# Shaping a minibinder for holo-[acyl-carrier-protein] synthase

The target is holo-[acyl-carrier-protein] synthase from Betaproteobacteria.

Target sequence: MIFGIGTDIVEIQRIEKIFSKFNNRFAKKILSKKEYEAFQISNAPAHFLAKRFAAKEAVAKALGLGFRDPISFHGIEVDHNDLGAPFFKFNAQISKFLDQKKINKCHLSISDEKNIASAFVVLEV

Starting binder sequence: DDDELVEIIRRLLRRSGLDVDDEEIRDALEFFKELFPNWSEEEIAEFVVDFLREVREEERRAQ

All structures and binding effects here are model predictions, not experimental findings.

## Helices 2 and 3 and the loop between them

Would you expect F47Y, in the binder's helix 3, to loosen its predicted hold on the target? The starting design has no reliable pose, so F47 has no known partners. Yes, the modelled hold loosens. The edit adds a hydroxyl to the ring, but this variant cannot be placed either, leaving the cause open.

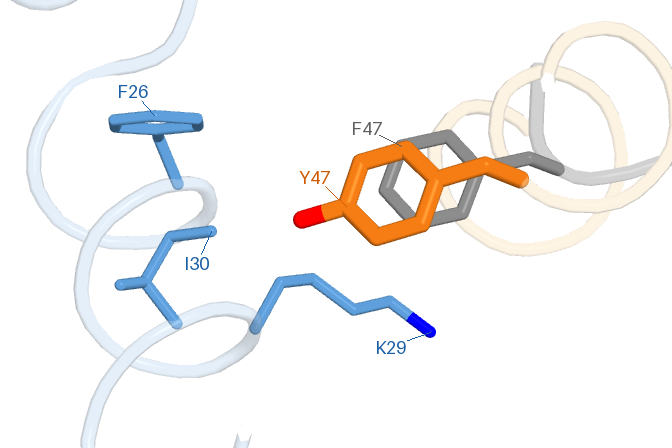
F47Y near the target's F26, K29 and I30, with the old side chain gray, the new one orange and target residues blue. Each close-up shows one of several predicted models, with close polar atoms joined by dashes; the text follows the consensus of the predictions, so the two can differ.

Does N38H+E59A, changing the loop and helix 3 of the starting design, help or hurt predicted binding? Neither. H38 rests against the target's K61 and A59 finds no lasting partner, with no net benefit, so the edits are dropped.

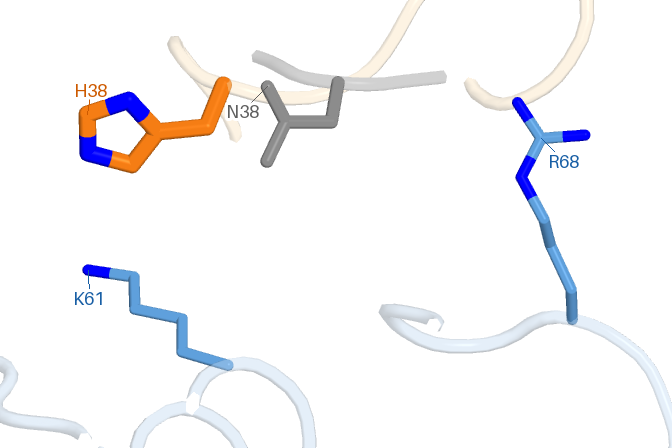
N38H with the target's K61 and R68.

Is the target predicted to be bound less tightly after F31Q+L35Y, which replaces two hydrophobic residues in helix 2? Yes, less tightly. No dependable pose emerges. Both replacements bring polar groups that may be costly to bury, but their effects cannot be separated.

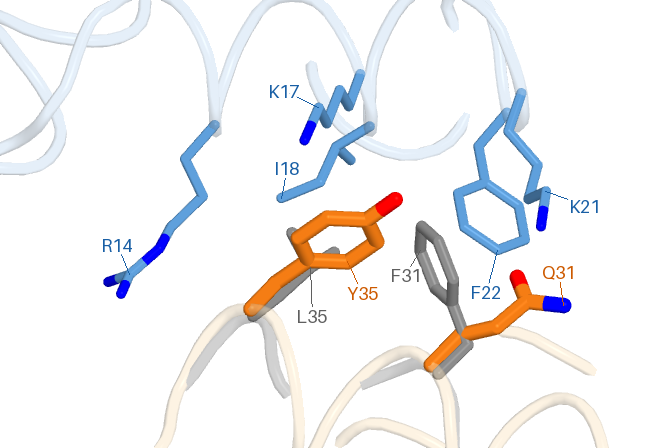
F31Q+L35Y with the target's R14, K17, I18, K21 and F22, the old binder overlaid on the new pose.

Is N38E, which puts a negative charge in the loop, a predicted improvement over the starting design? No, it's on par. The binder's position stays uncertain, and the edit is left behind.

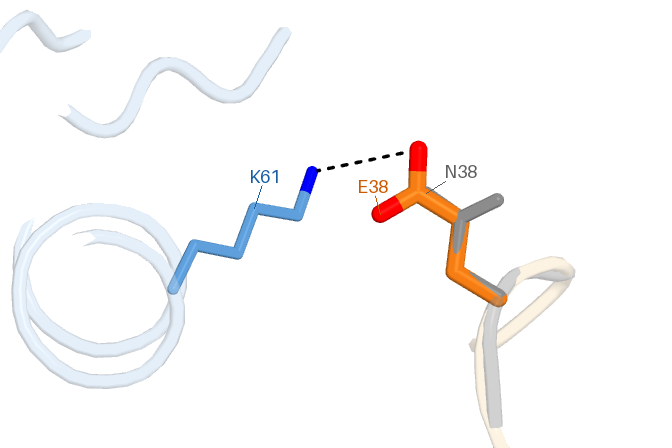
N38E with the target's K61, the old binder overlaid on the new pose.

Is modelled binding better after L35D+D50Y+F51L+E59Y, with L35 in helix 2 and the rest in helix 3, or not? It's worse, again without a trustworthy pose. Trading leucine for a charge could be costly, though any of the four edits may be responsible.

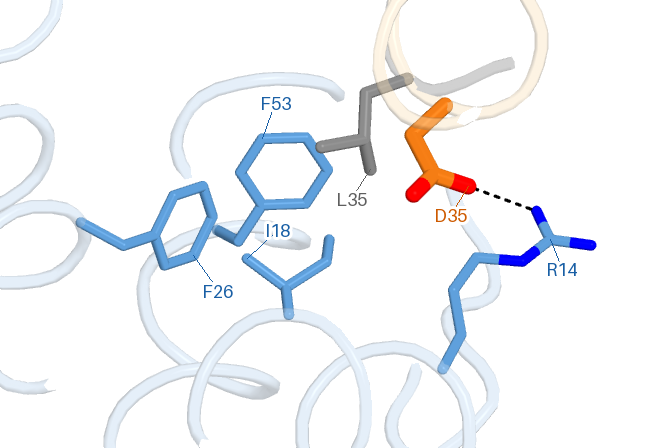
L35D with the target's R14, I18, F26 and F53.

Would you expect D50S+E59D, which removes one acid from helix 3 and shortens another, to loosen the predicted hold? No, it tightens it, and this becomes the best design so far. The binder now has a defined pose, with S50 hydrogen bonding to the target's K29 and D59 forming a salt bridge with the target's R25. Both plausibly suit this basic stretch, though neither edit is tested alone.

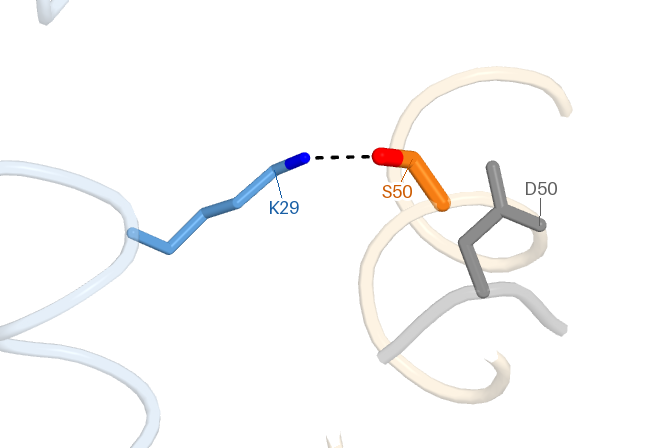
D50S with the target's K29.

In the loop, F36 lies against the target's F26 and F53, and W39 against the target's F67 and F73. Does F36M+W39R help or hurt in the model? Neither, and it is not kept. M36 retains the target's F53, while R39 retains the target's F67 and forms a salt bridge with its E57. New charge pairing, here and between binder E54 and target K29, may offset the lost aromatic packing.

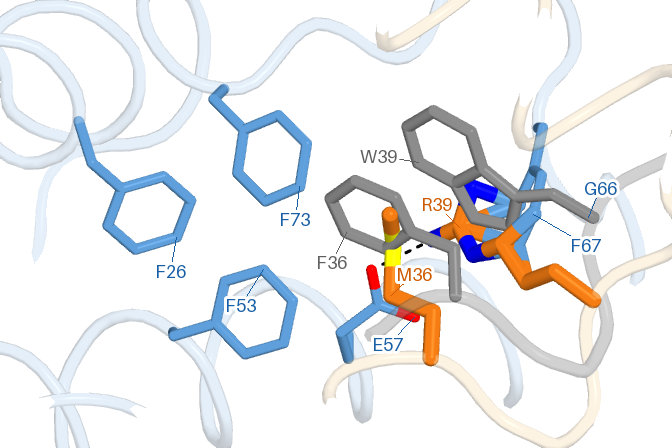
F36M+W39R with the target's F26, F53, E57, F67 and F73.

## Helix 2 and the surface around the target's F22

The binder's F31 sits among the target's K17, I18, K21 and F22. Is the target predicted to be bound less tightly after F31L? No, more tightly, so the edit is carried forward. L31 keeps the same partners, while binder residues D27, A28 and F32 gain contact with the target's K21, F22 and I18, respectively. A few other contacts fade, but the smaller hydrophobic side chain probably lets helix 2 settle more snugly.

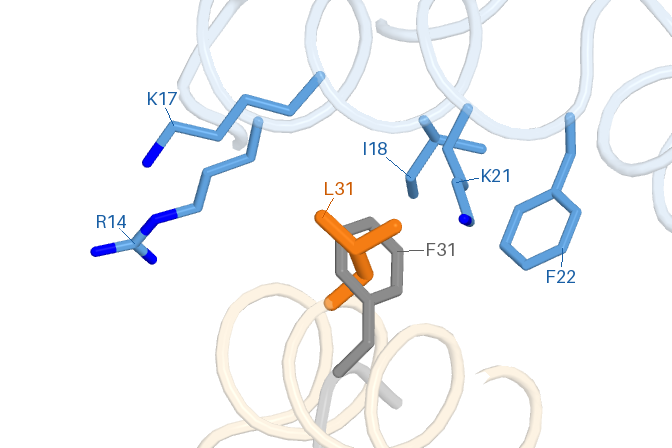
F31L with the target's R14, K17, I18, K21 and F22.

The binder's A28 now touches the target's F22. Is A28Y a predicted improvement over the best design so far? No, it's a step backward. Y28 reaches the target's K21 as well as F22, but binder D27 and L31 lose that lysine, and binder F32 loses the target's I18. The bulky ring seems to prop the helix away from the surface.

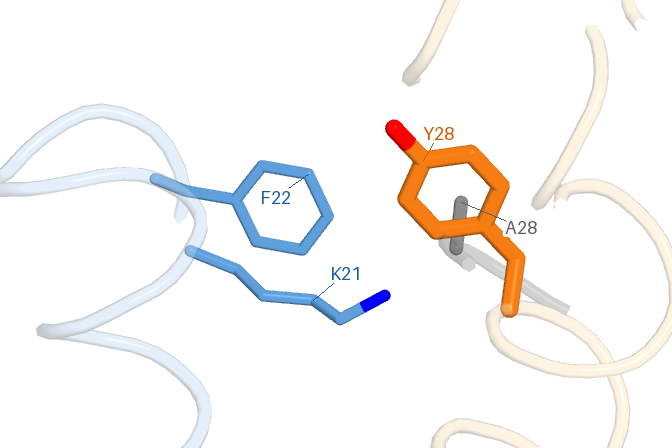
A28Y with the target's K21 and F22.

A28 shares the target's F22 with F51 of helix 3, which also contacts the target's R25, F26 and K29. Is computed binding better after A28S+F51D, or not? It's far worse, and the binder no longer has a reliable pose. Replacing a well-surrounded ring with a small charged group is the likelier cause, although the serine may contribute.

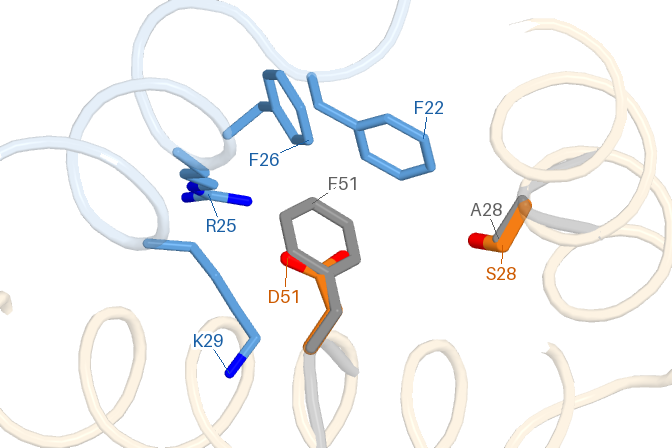
A28S+F51D with the target's F22, R25, F26 and K29, the variant overlaid on the earlier design's pose.

E34, in helix 2, lies along the target's R14, shares a backbone hydrogen bond with it, and forms a salt bridge with the target's K17. Would you expect E34N to loosen the modelled hold? No, the hold is about the same, and E34 stays. N34 keeps only the hydrogen bond, suggesting that the salt bridge is worth little, as is common where water competes for the charges.

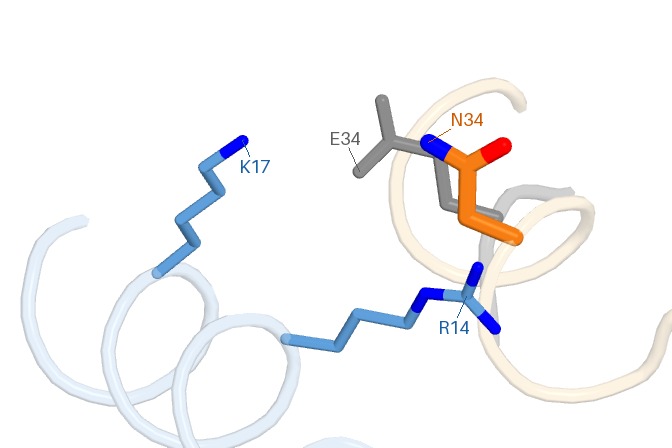
E34N with the target's R14 and K17.

E24, early in helix 2, has no stable contact with the target. Does E24T help or hurt predicted binding? It helps, and joins the best design so far. T24 nestles against the target's F22. Threonine's short, methyl-bearing side chain probably suits an aromatic ring better than a charged glutamate does.

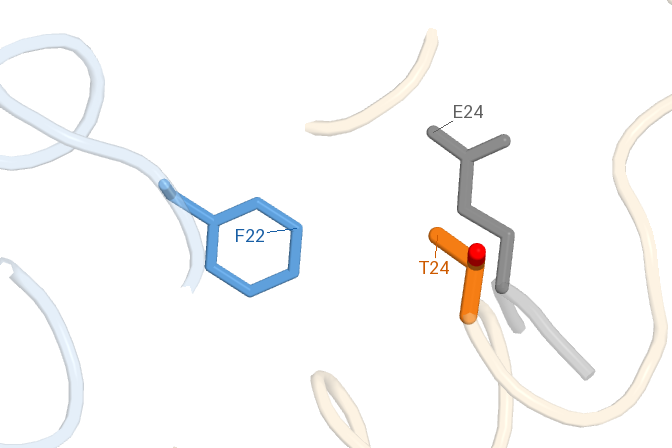
E24T with the target's F22.

## Side chains facing the target's lysines, arginines and acids

In helix 3, E54 lies against the target's K29 and forms a salt bridge with it, while R56 has no regular partner. Is the target expected to be bound less tightly after E54D+R56A? No, more tightly, and both edits are kept. D54 preserves the bridge with less packing, and A56 stays out of contact. A shorter acid may be cheaper to immobilize, or losing a positive charge may help near a basic surface, but the contacts do not settle it.

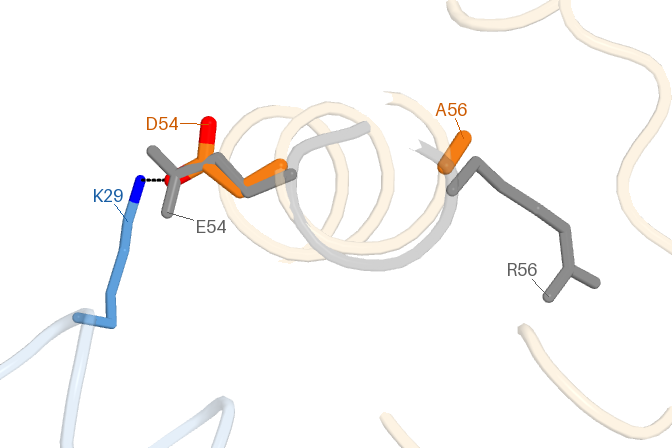
E54D+R56A with the target's K29.

Back in helix 2, L31 contacts the target's K17, I18, K21 and F22. Is L31K a predicted improvement over the best design so far? No, it's a step backward, despite a new hydrogen bond from binder W39 to target E57. K31 loses the target's F22 and brings a positive charge beside two target lysines. The site appears to want the greasy parts of those lysines covered by a compact, uncharged side chain.

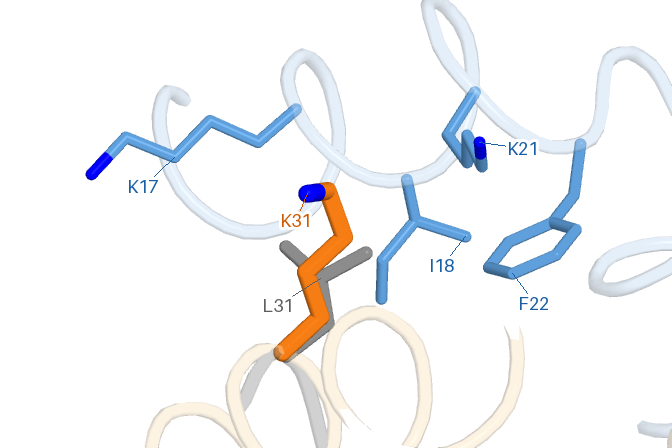
L31K with the target's K17, I18, K21 and F22.

In helix 2, D27 forms a salt bridge with the target's K21, and E34 engages the target's R14 and K17. In the loop, F36 contacts the target's F53, E57 and F73, while N38 only grazes the target's K61. Is modelled binding better after D27A+E34A+F36K+N38D, or not? Better, yes, and all four are carried forward.

A27 and A34 give up their salt bridges but lie against the target's K21 and R14, respectively. K36 still touches the target's F53 and forms salt bridges with its D8 and E57, while D38 pairs with its K61. Like charges also approach, binder K36 near target K61 and binder D38 near target D8, but the attractions may outweigh them. Binder W39 shifts too, leaving the target's F67 for its F53 and E57. No single edit can take the credit.

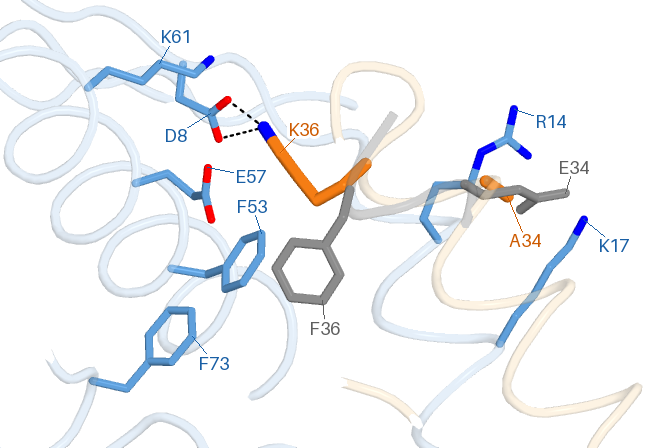
E34A and F36K with the target's D8, R14, K17, F53, E57, K61 and F73.

K33 in helix 2 makes no lasting target contact, and E43 in helix 3 just brushes the target's R68. Would you expect K33R+E43R to loosen the predicted hold? No, it tightens it, giving a new best design so far. R33 remains unengaged, whereas R43 forms a salt bridge with the target's E57, and binder W39 loses the target's F73. The charge reversal beside an acid is the more natural explanation, though it is not isolated.

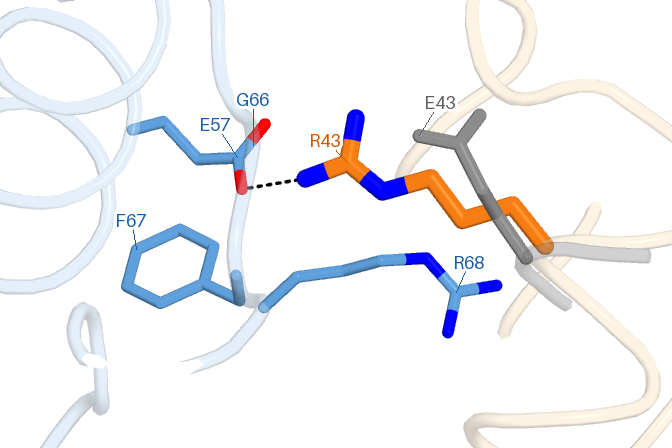
E43R with the target's E57, F67 and R68.

The binder's A34 touches the target's R14, while D38 and R43 pair with the target's K61 and E57, respectively. Binder F47 lies among the target's F26, K29, I30 and F73. Does A34M+D38E+R43G+F47Y help or hurt in the model? It hurts badly, and the pose shifts.

M34 extends to the target's I18 and F53, and E38 moves to its R68, but G43 and Y47 have no stable partners. Binder L31 also loses most of its contacts. Glycine removes a salt bridge and may weaken helix 3, and the tyrosine hydroxyl may fit poorly in a hydrophobic site. F47Y alone also hurt the starting design, but here the blame cannot be assigned.

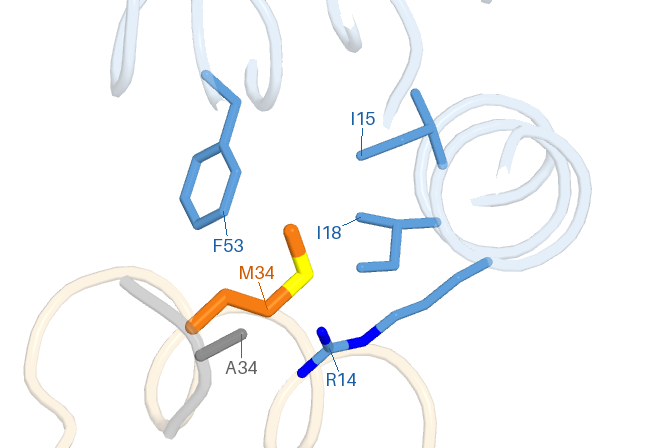
A34M with the target's R14, I15, I18 and F53, the old binder overlaid on the new pose.

## What this target wants from a binder

The best design overall carries E24T+D27A+F31L+K33R+E34A+F36K+N38D+E43R+D50S+E54D+R56A+E59D. It is predicted to bind far better than the start, with a confidently modelled interface.

Final binder sequence: DDDELVEIIRRLLRRSGLDVDDETIRAALELFRALKPDWSEERIAEFVVSFLRDVAEEDRRAQ

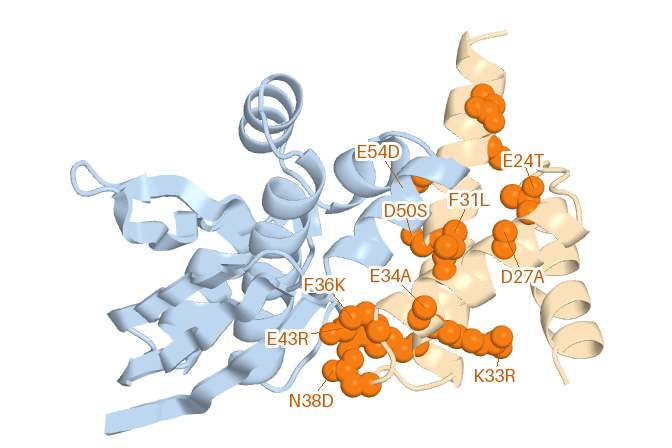
The final complex, with the target pale blue, the binder pale orange and side chains that differ from the start as orange spheres.

The predictions favor a hydrophobic center. The binder's L31, F32, L35, F47 and F51 cover the target's I18, F22, F26, I30 and F53. At binder position 31, leucine beats both phenylalanine and lysine. Beside the target's F22, small side chains do well, with threonine at binder position 24 and alanine at 28.

Around that center, the predictions favor matched charges. The binder's D54, E58 and D59 face the target's R25, K28 and K29, supported by a hydrogen bond from binder S50. Binder K36 and R43 meet the target's acidic D8 and E57 patch, while binder D38 and E46 pair with target K61 and R68. Much of this evidence comes from combined edits, and the salt bridges at binder positions 27 and 34 appear dispensable.

The predictions argue against bulk at binder position 28, a positive charge at 31 and tyrosine at 47. Polar replacements at 35 and 51 also look risky, although they are only tested alongside other edits.